# Side-chain changes in a minibinder for a DUF995 protein

The starting design is a helical minibinder of 87 residues, set against the strands and loops of a DUF995 domain-containing protein from Paracoccaceae.

Starting design: QVTPAEEREGFYEFRRLIRNLMREHPDRLRPVYQRNIIIDRDRIVDVAVAVLEALGVDVDELREALEAAESFSEKYRIYEEVVEAQQ

Target: MRNFLLFLCLLVQPAWAQDKPISPAEFEALVMGRTLMYSSASGEYGAEEYLEDRRVRWSYLDGECTDGRWFDADDQVCFVYDGIDVPQCWKFYLRNDKLMARFENNPTSAELYETRRRDQPLFCYGPEIGV

Folding the sequences together gives this model.
């Protein structure tokens, strides 16, 4: 038993150091008060501003913003936006200190990657601003 | 020739039309919305076809027409014409 315990201490690395999703609480701590640019494999996709009380503002970088909120459900970050009362739930990962979001209902085909992080509000008039 | 700015605006118009359909038919399009939450350049034709198919539209020729279109502005116009025909 004593050698087994030493072996376990030497072999056990914190699971959070592996490619595993961050919790919604960890996500909240990372994003609060920030605006994150996300890309898909085909390029810039959108930007999200994270506000108090789990409110969000999203832009597809097309000159409009949509208000919404997120909530914790089944250890996922779930988003609901004005106009469509249907949640979209994501698992978030840290890859090289940047967020990666994977859509859990169809995870093999749906990933977004953080490409920029700012402490400034989302600017809703401006594909030109969303460089 | 289509400039990058024109191509980007055509893509935005096409995606906006798709999003508007999802807002108009939230219960019927819930499964499409939940499976297709990323509407980027690589996915937009597939999503567009899935939306109209879920609304009961015959889409057999629509995909070919959208894929053959040379620009997103042309894809938008093709799709808008089909949408308007359902009104």
């Amino acid at each position: 038993m004593r050698n087994f315990l030493l072996f376990l201490c030497l072999l056990v690395q914190p699971a959070w150091a592996q490619d595993k999703p961050i919790s919604p609480a960890e996500f909240e701590a990372l994003v609060m008060g920030r605006t994150l640019m996300y890309s898909s494999a085909s390029g810039e996709y959108g930007a999200e501003e994270y506000l108090e009380d789990r409110r969000v503002r999203w832009s597809y970088l097309d000159g409009e913003c949509t208000d919404g909120r997120w909530f914790d459900a089944d250890d996922q970050v779930c988003f609901v936006y004005d106009g469509i009362d249907v949640p979209q739930c994501w698992k978030f990962y840290l890859r090289n200190d940047k967020l990666m979001a994977r859509f859990e209902n169809n995870p093999t085909s749906a990933e977004l990657y953080e490409t920029r992080r700012r402490d400034q509000p989302l600017f809703c008039y401006g594909p030109e601003i969303g460089v | 020739q289509v400039t990058p700015a024109e191509e980007r605006e055509g893509f935005y118009e096409f995606r906006r039309l798709i999003r508007n359909l999802m807002r108009e038919h939230p219960d019927r399009l819930r499964p499409v919305y939940q499976r297709n939450i990323i509407i980027d350049r690589d996915r937009i034709v597939d999503v567009a076809v899935a939306v109209l198919e879920a609304l009961g539209v015959d889409v057999d020729e629509l995909r070919e027409a959208l894929e053959a279109a040379e620009s997103f502005s042309e894809k938008y116009r093709i799709y808008e014409e089909v949408v308007e025909a359902q009104q």

The binder's first helix presents Y12, R15, R16 and R19 to the target loop spanning Y60 to E64. Its second helix rests R30, Y33 and Q34 against target V86. The following binder loop, I37 to D40, runs along target Y45 and reaches the target's aromatic W90 and F103.

All structures and outcomes here come from computation, not experiment.

## P26H/Q34R/E70D

Q: What's the verdict on P26H/Q34R/E70D?

A: Neutral. Predicted binding is about the same, and the starting design stays. In helix 2, binder R34 lies against target V86 as the glutamine did, while H26 only grazes target G83 and I84. Binder loop position 70 makes no lasting contact with either side chain.

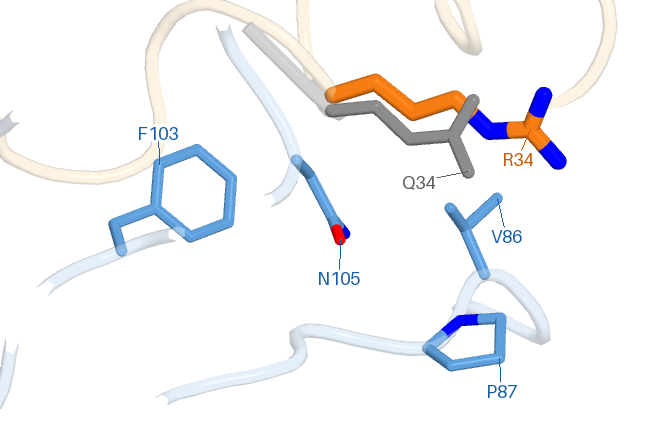
Q34R near target V86, F103 and N105, with the old side chain gray, the new one orange and target residues blue. Dashes in these pictures mark polar contacts in a single prediction; some don't hold up in repeat predictions, and the text doesn't count them.

## R16Y/R23K/I38D

Q: Is R16Y/R23K/I38D enhancing, neutral or detrimental for affinity?

A: Strongly detrimental in the prediction, with no reliable placement of the binder, so the candidate is dropped. Binder I38 sat among target Y45, W90 and L112, where burying a charged aspartate would probably be costly. Binder R16 also had salt bridges to target D62 and E64, and R23 touched target I84, so the blame cannot be assigned to one change.

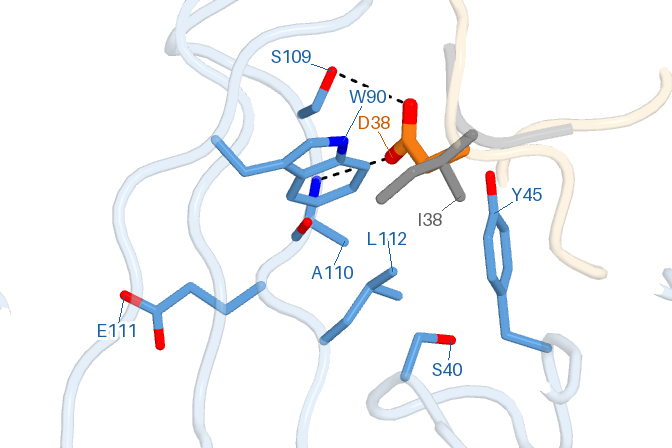
I38D beside target Y45, W90, A110 and L112.

## Y12A/R19K/R43H

Q: Does Y12A/R19K/R43H affect how the binder holds the target?

A: It doesn't appear to: computed binding is similar, and the starting design remains. Binder A12 gives up the tyrosine's contacts with target L61, D62 and P127, K19 still leans on target Y60, and H43 loses a marginal contact. The ring at binder position 12 seems dispensable.

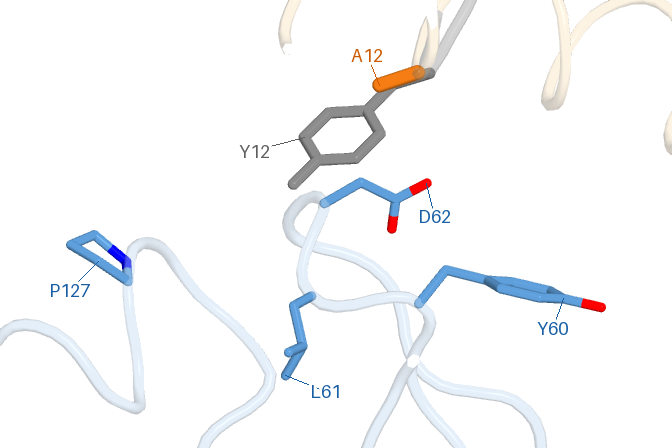
Y12A near target Y60, L61, D62 and P127.

## I38V/I39M

Q: Could I38V/I39M boost binding?

A: Yes, a large gain is predicted, and this becomes the best design so far. In the binder's loop, the smaller V38 keeps target Y45 and A110 and reaches F103 in place of W90, E111 and L112. Binder M39 retains the backbone hydrogen bond to target Y45 and adds packing against Y60.

Binder R23 also gains a salt bridge to target E64 and a hydrogen bond to T66. A compact valine beside a flexible methionine may seat the loop better on this aromatic surface, though neither change is tested alone.

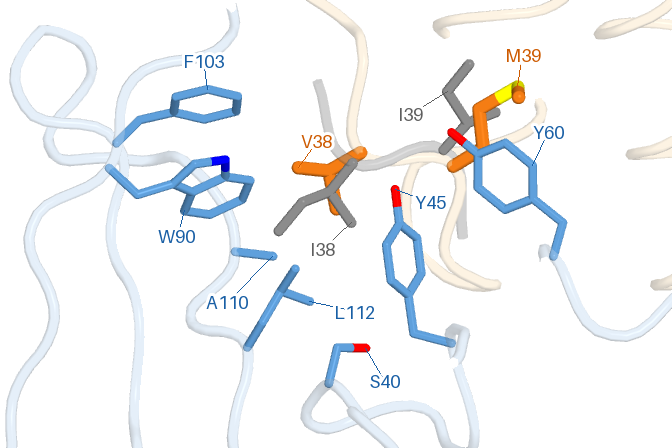
I38V/I39M among target Y45, Y60, W90, F103 and A110.

## E9R/Y33W/R43T

Q: What does E9R/Y33W/R43T do to binding?

A: It greatly impairs modelled binding and is not kept. Binder Y33 lay across target I84 and V86, with a backbone hydrogen bond to Q88, whereas tryptophan keeps only I84. The larger ring may fit poorly there. However, binder T43 also loses the arginine's packing against target A110, and E9R reverses a charge at a site without steady contact.

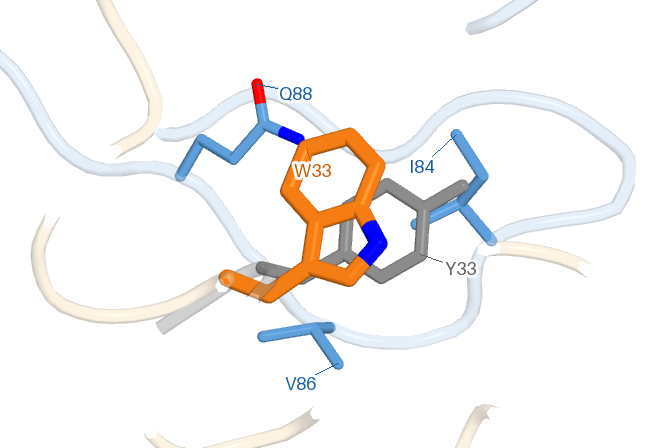
Y33W beside target I84, V86 and Q88.

## I37A/I78L

Q: What's the verdict on I37A/I78L?

A: Neutral. Expected binding is essentially unchanged, so I38V/I39M stays the best design so far. Binder A37 keeps its backbone bond to target Y45 and its contact with Q88, and now meets W90 and F103 too. A methyl group seems sufficient here. Binder position 78, in helix 5, has no stable target contact either way.

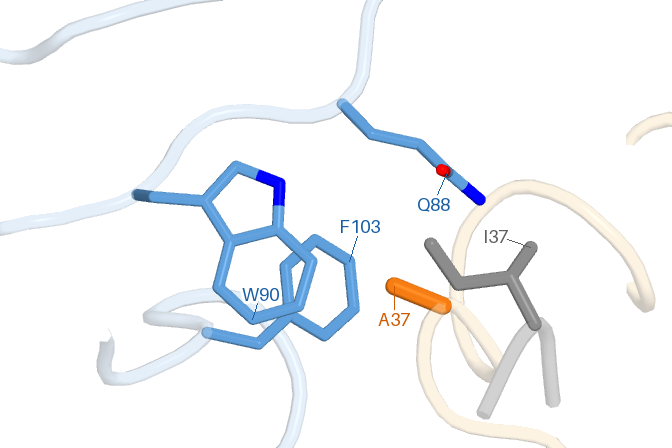
I37A near target Q88, W90 and F103.

## Y12L/P26Q

Q: How should Y12L/P26Q be classed: enhancing, neutral or detrimental?

A: Neutral by prediction, and it is not carried forward. Binder L12 rests against target L61 and D62, and Q26 forms hydrogen bonds to the backbone of target G83 and D85. Meanwhile binder R23 loses its links to target E64 and T66, so gains and losses may cancel.

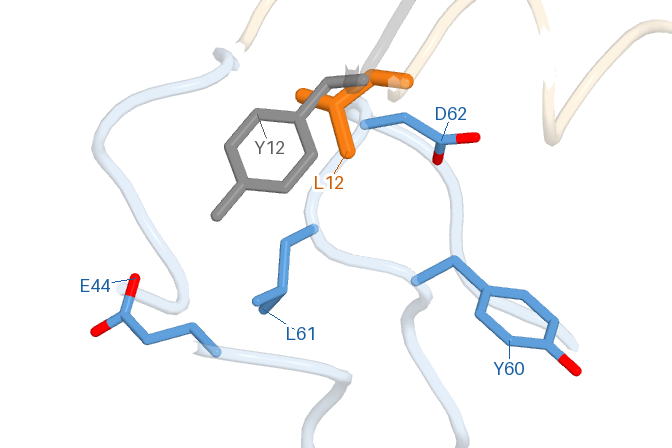
Y12L near target E44, Y60, L61 and D62.

## E9K/R16L/R23D

Q: Does E9K/R16L/R23D alter binding?

A: It seems to: predicted binding weakens sharply, and the candidate is set aside. Binder D23 loses the arginine's bonds to target E64 and T66, and binder R19 loses its own salt bridge to E64. Binder L16 only brushes target D62, as the arginine did, and binder K9 finds no partner. Removing two arginines and adding an acid plausibly makes helix 1 a poorer match for this acidic target loop.

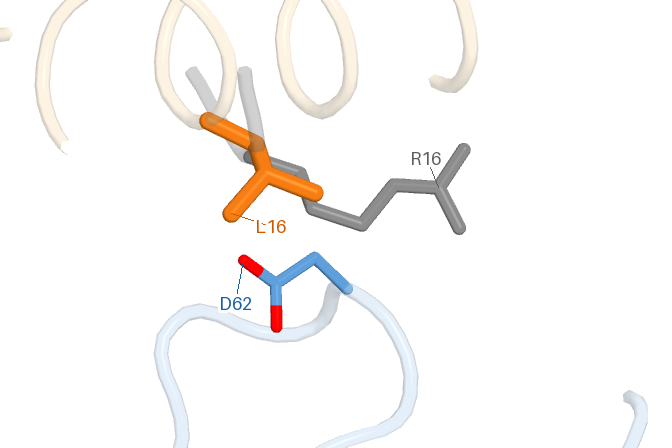
R16L beside target D62.

## M22Y/Q34A/I37A

Q: Could M22Y/Q34A/I37A strengthen binding?

A: Yes, binding is predicted to improve, and these changes join I38V/I39M in the best design so far. Binder A34 trades a faint contact with target V86 for a backbone hydrogen bond to N105, and neighbouring binder R35 bonds to that residue's backbone. Binder A37 stays against target Q88 but loses its bond to Y45, while binder Y22 just reaches target I84.

Smaller side chains may let the end of helix 2 settle nearer target N105. I37A appeared earlier in a neutral candidate, and no single change can be credited.

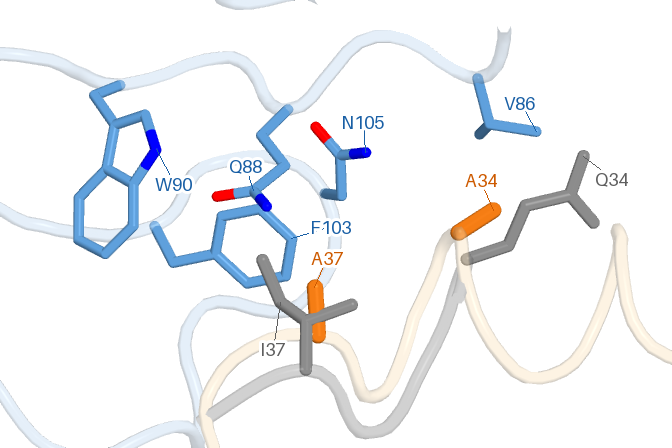
I37A/Q34A among target V86, Q88, W90, F103 and N105.

## R30H/D40Q/R43S

Q: What happens to binding with R30H/D40Q/R43S?

A: It is predicted to suffer badly, and the changes are discarded. No dependable bound arrangement emerges, so only the old contacts offer clues. Binder R30 paired with target D85, binder D40 lay against target Y45 and A110, and binder R43 against target S109. Disturbing helix 2, the loop and helix 3 together may remove too much support.

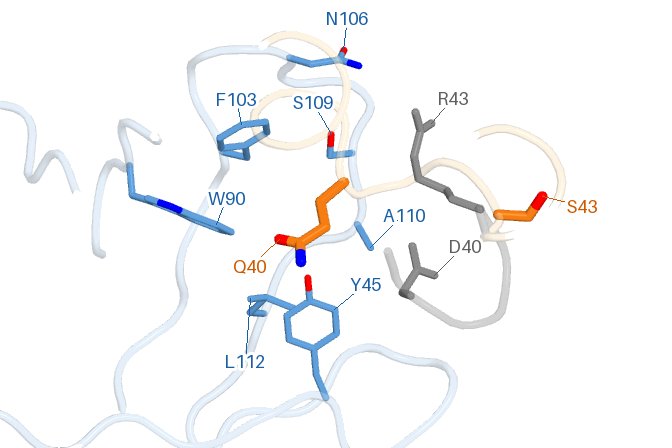
D40Q/R43S overlaid on the earlier design's pose, near target Y45, S109 and A110.

## R16Y/R30E

Q: What's the verdict on R16Y/R30E?

A: Neutral, with computed binding about level, and the best design so far stands. Binder Y16 gives up the salt bridge and hydrogen bond to target D62. Binder E30 loses the salt bridge to target D85 but still touches V86. Neither charge pair seems essential, perhaps because water competes well for surface charges.

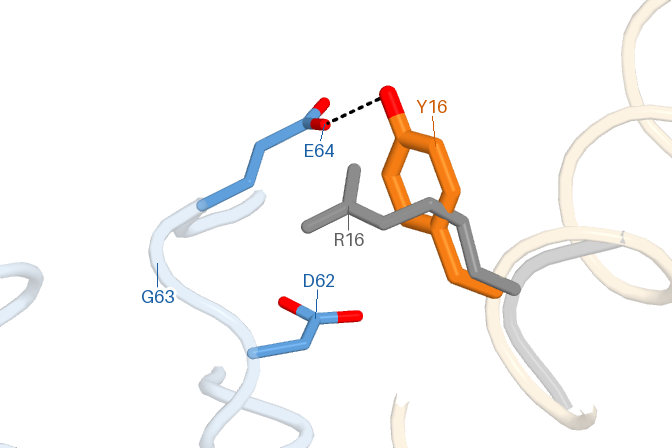
R16Y near target D62, G63 and E64.

## R15Y/V38M

Q: Is the effect of R15Y/V38M enhancing, neutral or detrimental?

A: Markedly detrimental to predicted affinity, so it is not adopted. Binder R15 bonded to the backbones of both target Y45 and Y60, whereas tyrosine engages only Y60. Binder M38 keeps target W90 and F103 but leaves Y45 and S109 for A110 and L112. Helix 1 contacts shift too, with binder R19 losing target Y60 and D62. Either the lost arginine bridge or the longer loop side chain could be responsible.

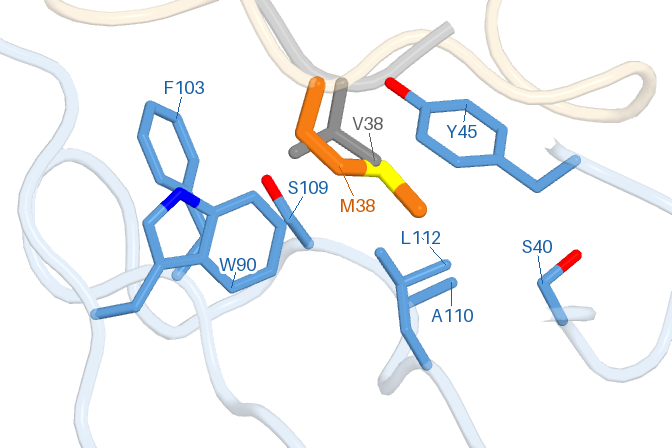
V38M among target Y45, W90, F103, A110 and L112.

## A34N/A37I/V38E

Q: Does A34N/A37I/V38E make a difference to binding?

A: It seems to: modelled binding is far weaker, and the candidate is dropped. Binder E38 hydrogen-bonds to target S109 and A110 but loses Y45 and F103. Those bonds may not repay the cost of putting a charge beside target W90. Binder N34 meets target F103 instead of N105, and binder R35 loses its N105 bond too. Binder I37 regains the backbone bond to target Y45, without rescuing the candidate.

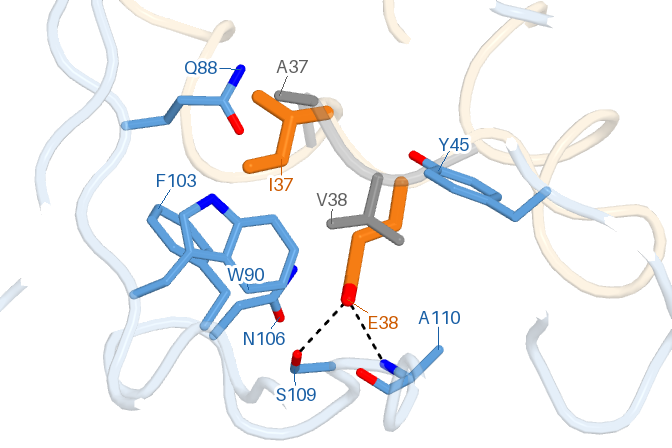
V38E/A37I among target Y45, Q88, W90, F103 and S109.

## R30A/R41K

Q: Could R30A/R41K tighten binding?

A: No, binding is expected to stay level, and neither change is kept. Binder A30 loses the salt bridge to target D85 and scarcely reaches V86, again suggesting that this arginine is optional. In the binder's loop, K41 preserves the packing and backbone bond with target S42, though the bond to target E44 disappears.

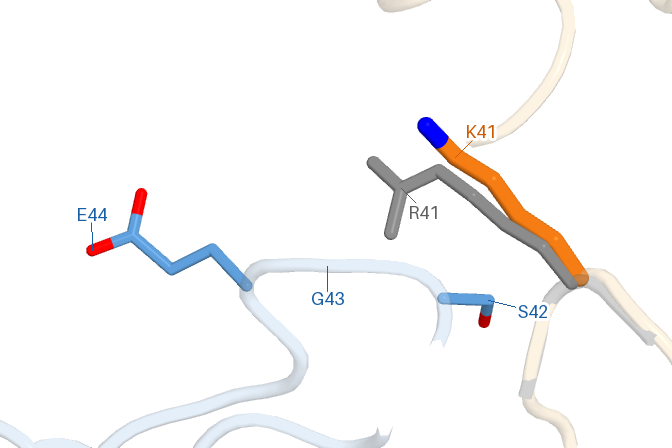
R41K beside target S42, G43 and E44.

## A37F/R41I

Q: What does A37F/R41I do to the binder's grip?

A: It weakens it greatly in the prediction, and is not retained. Binder F37 reaches broadly across target W58, Y60, Y81, Q88, W90 and F103, yet binder V38 loses target Y45 and binder Y12 loses target L61 and D62. Binder I41 also lacks the hydrogen bonds to target S42 and E44. The ring may displace its neighbours, or the branched isoleucine may distort the loop.

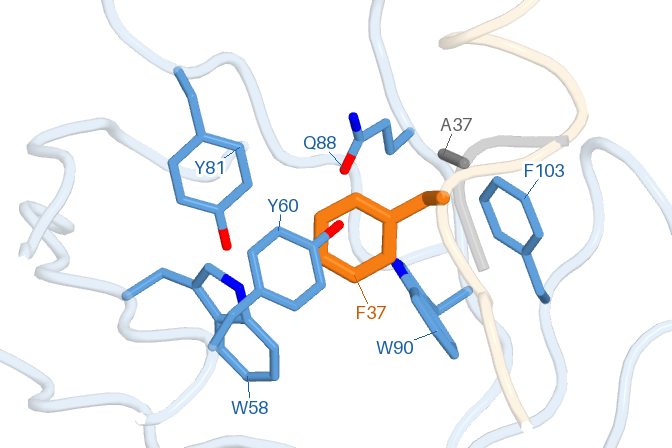
A37F among target W58, Y60, Y81, Q88, W90 and F103.

## R8Y/R35S/D42A

Q: What's the verdict on R8Y/R35S/D42A?

A: Unfavourable, with much weaker predicted binding and no trustworthy placement, so it is set aside. Binder R35 had packed against target N106 and hydrogen-bonded to both N105 and N106, a reach that serine probably cannot match. Binder R8 and D42 only skimmed target E128 and S42, respectively. That makes R35S the likeliest cause, though it is not isolated.

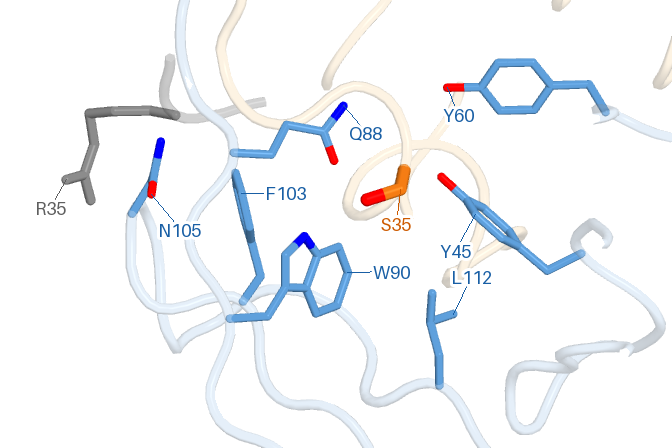
R35S overlaid on the earlier design's pose, with target W90, F103 and N105.

## The resulting design

The best design overall carries M22Y/Q34A/I37A/I38V/I39M and is predicted to bind far better than the starting design.

Final sequence: QVTPAEEREGFYEFRRLIRNLYREHPDRLRPVYARNAVMDRDRIVDVAVAVLEALGVDVDELREALEAAESFSEKYRIYEEVVEAQQ

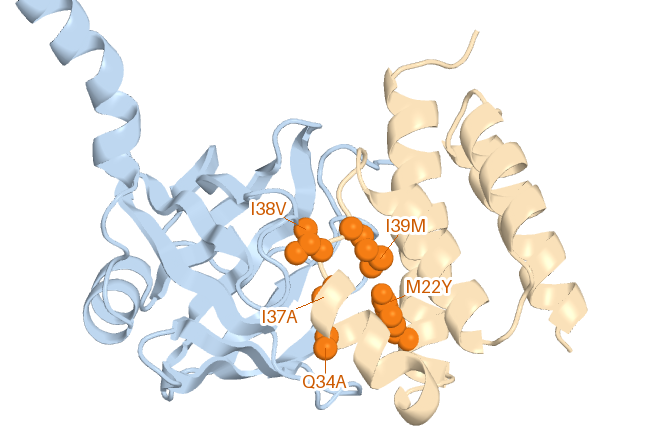
The final complex, with the target pale blue, the binder pale orange and side chains that differ from the start as orange spheres.

## What this target wants from a binder

Because changes came in groups, the preferences at single positions are inferences. The predictions favour a compact, nonpolar binder loop against target Y45, W90 and F103: alanine or isoleucine at 37, valine at 38 and methionine at 39, whose backbone bonds to target Y45. They also support keeping binder D40, with arginine or lysine at 41 beside target S42.

In helix 1, the favoured design uses R15 to reach the target backbone, and R19 and R23 to face the acidic target D62 and E64. Lysine is tolerated at binder position 19. In helix 2, it places Y33 on target I84 and V86, with a small A34 and a long, polar R35 at target N105 and N106. Binder positions 12, 16 and 30 are more forgiving.

The predictions argue against candidates with an acid or methionine at binder position 38, phenylalanine at 37, tryptophan at 33, aspartate at 23, or replacements for R15 and R35. They favour a loop that fits while preserving the surrounding contacts over one that simply touches more of the target.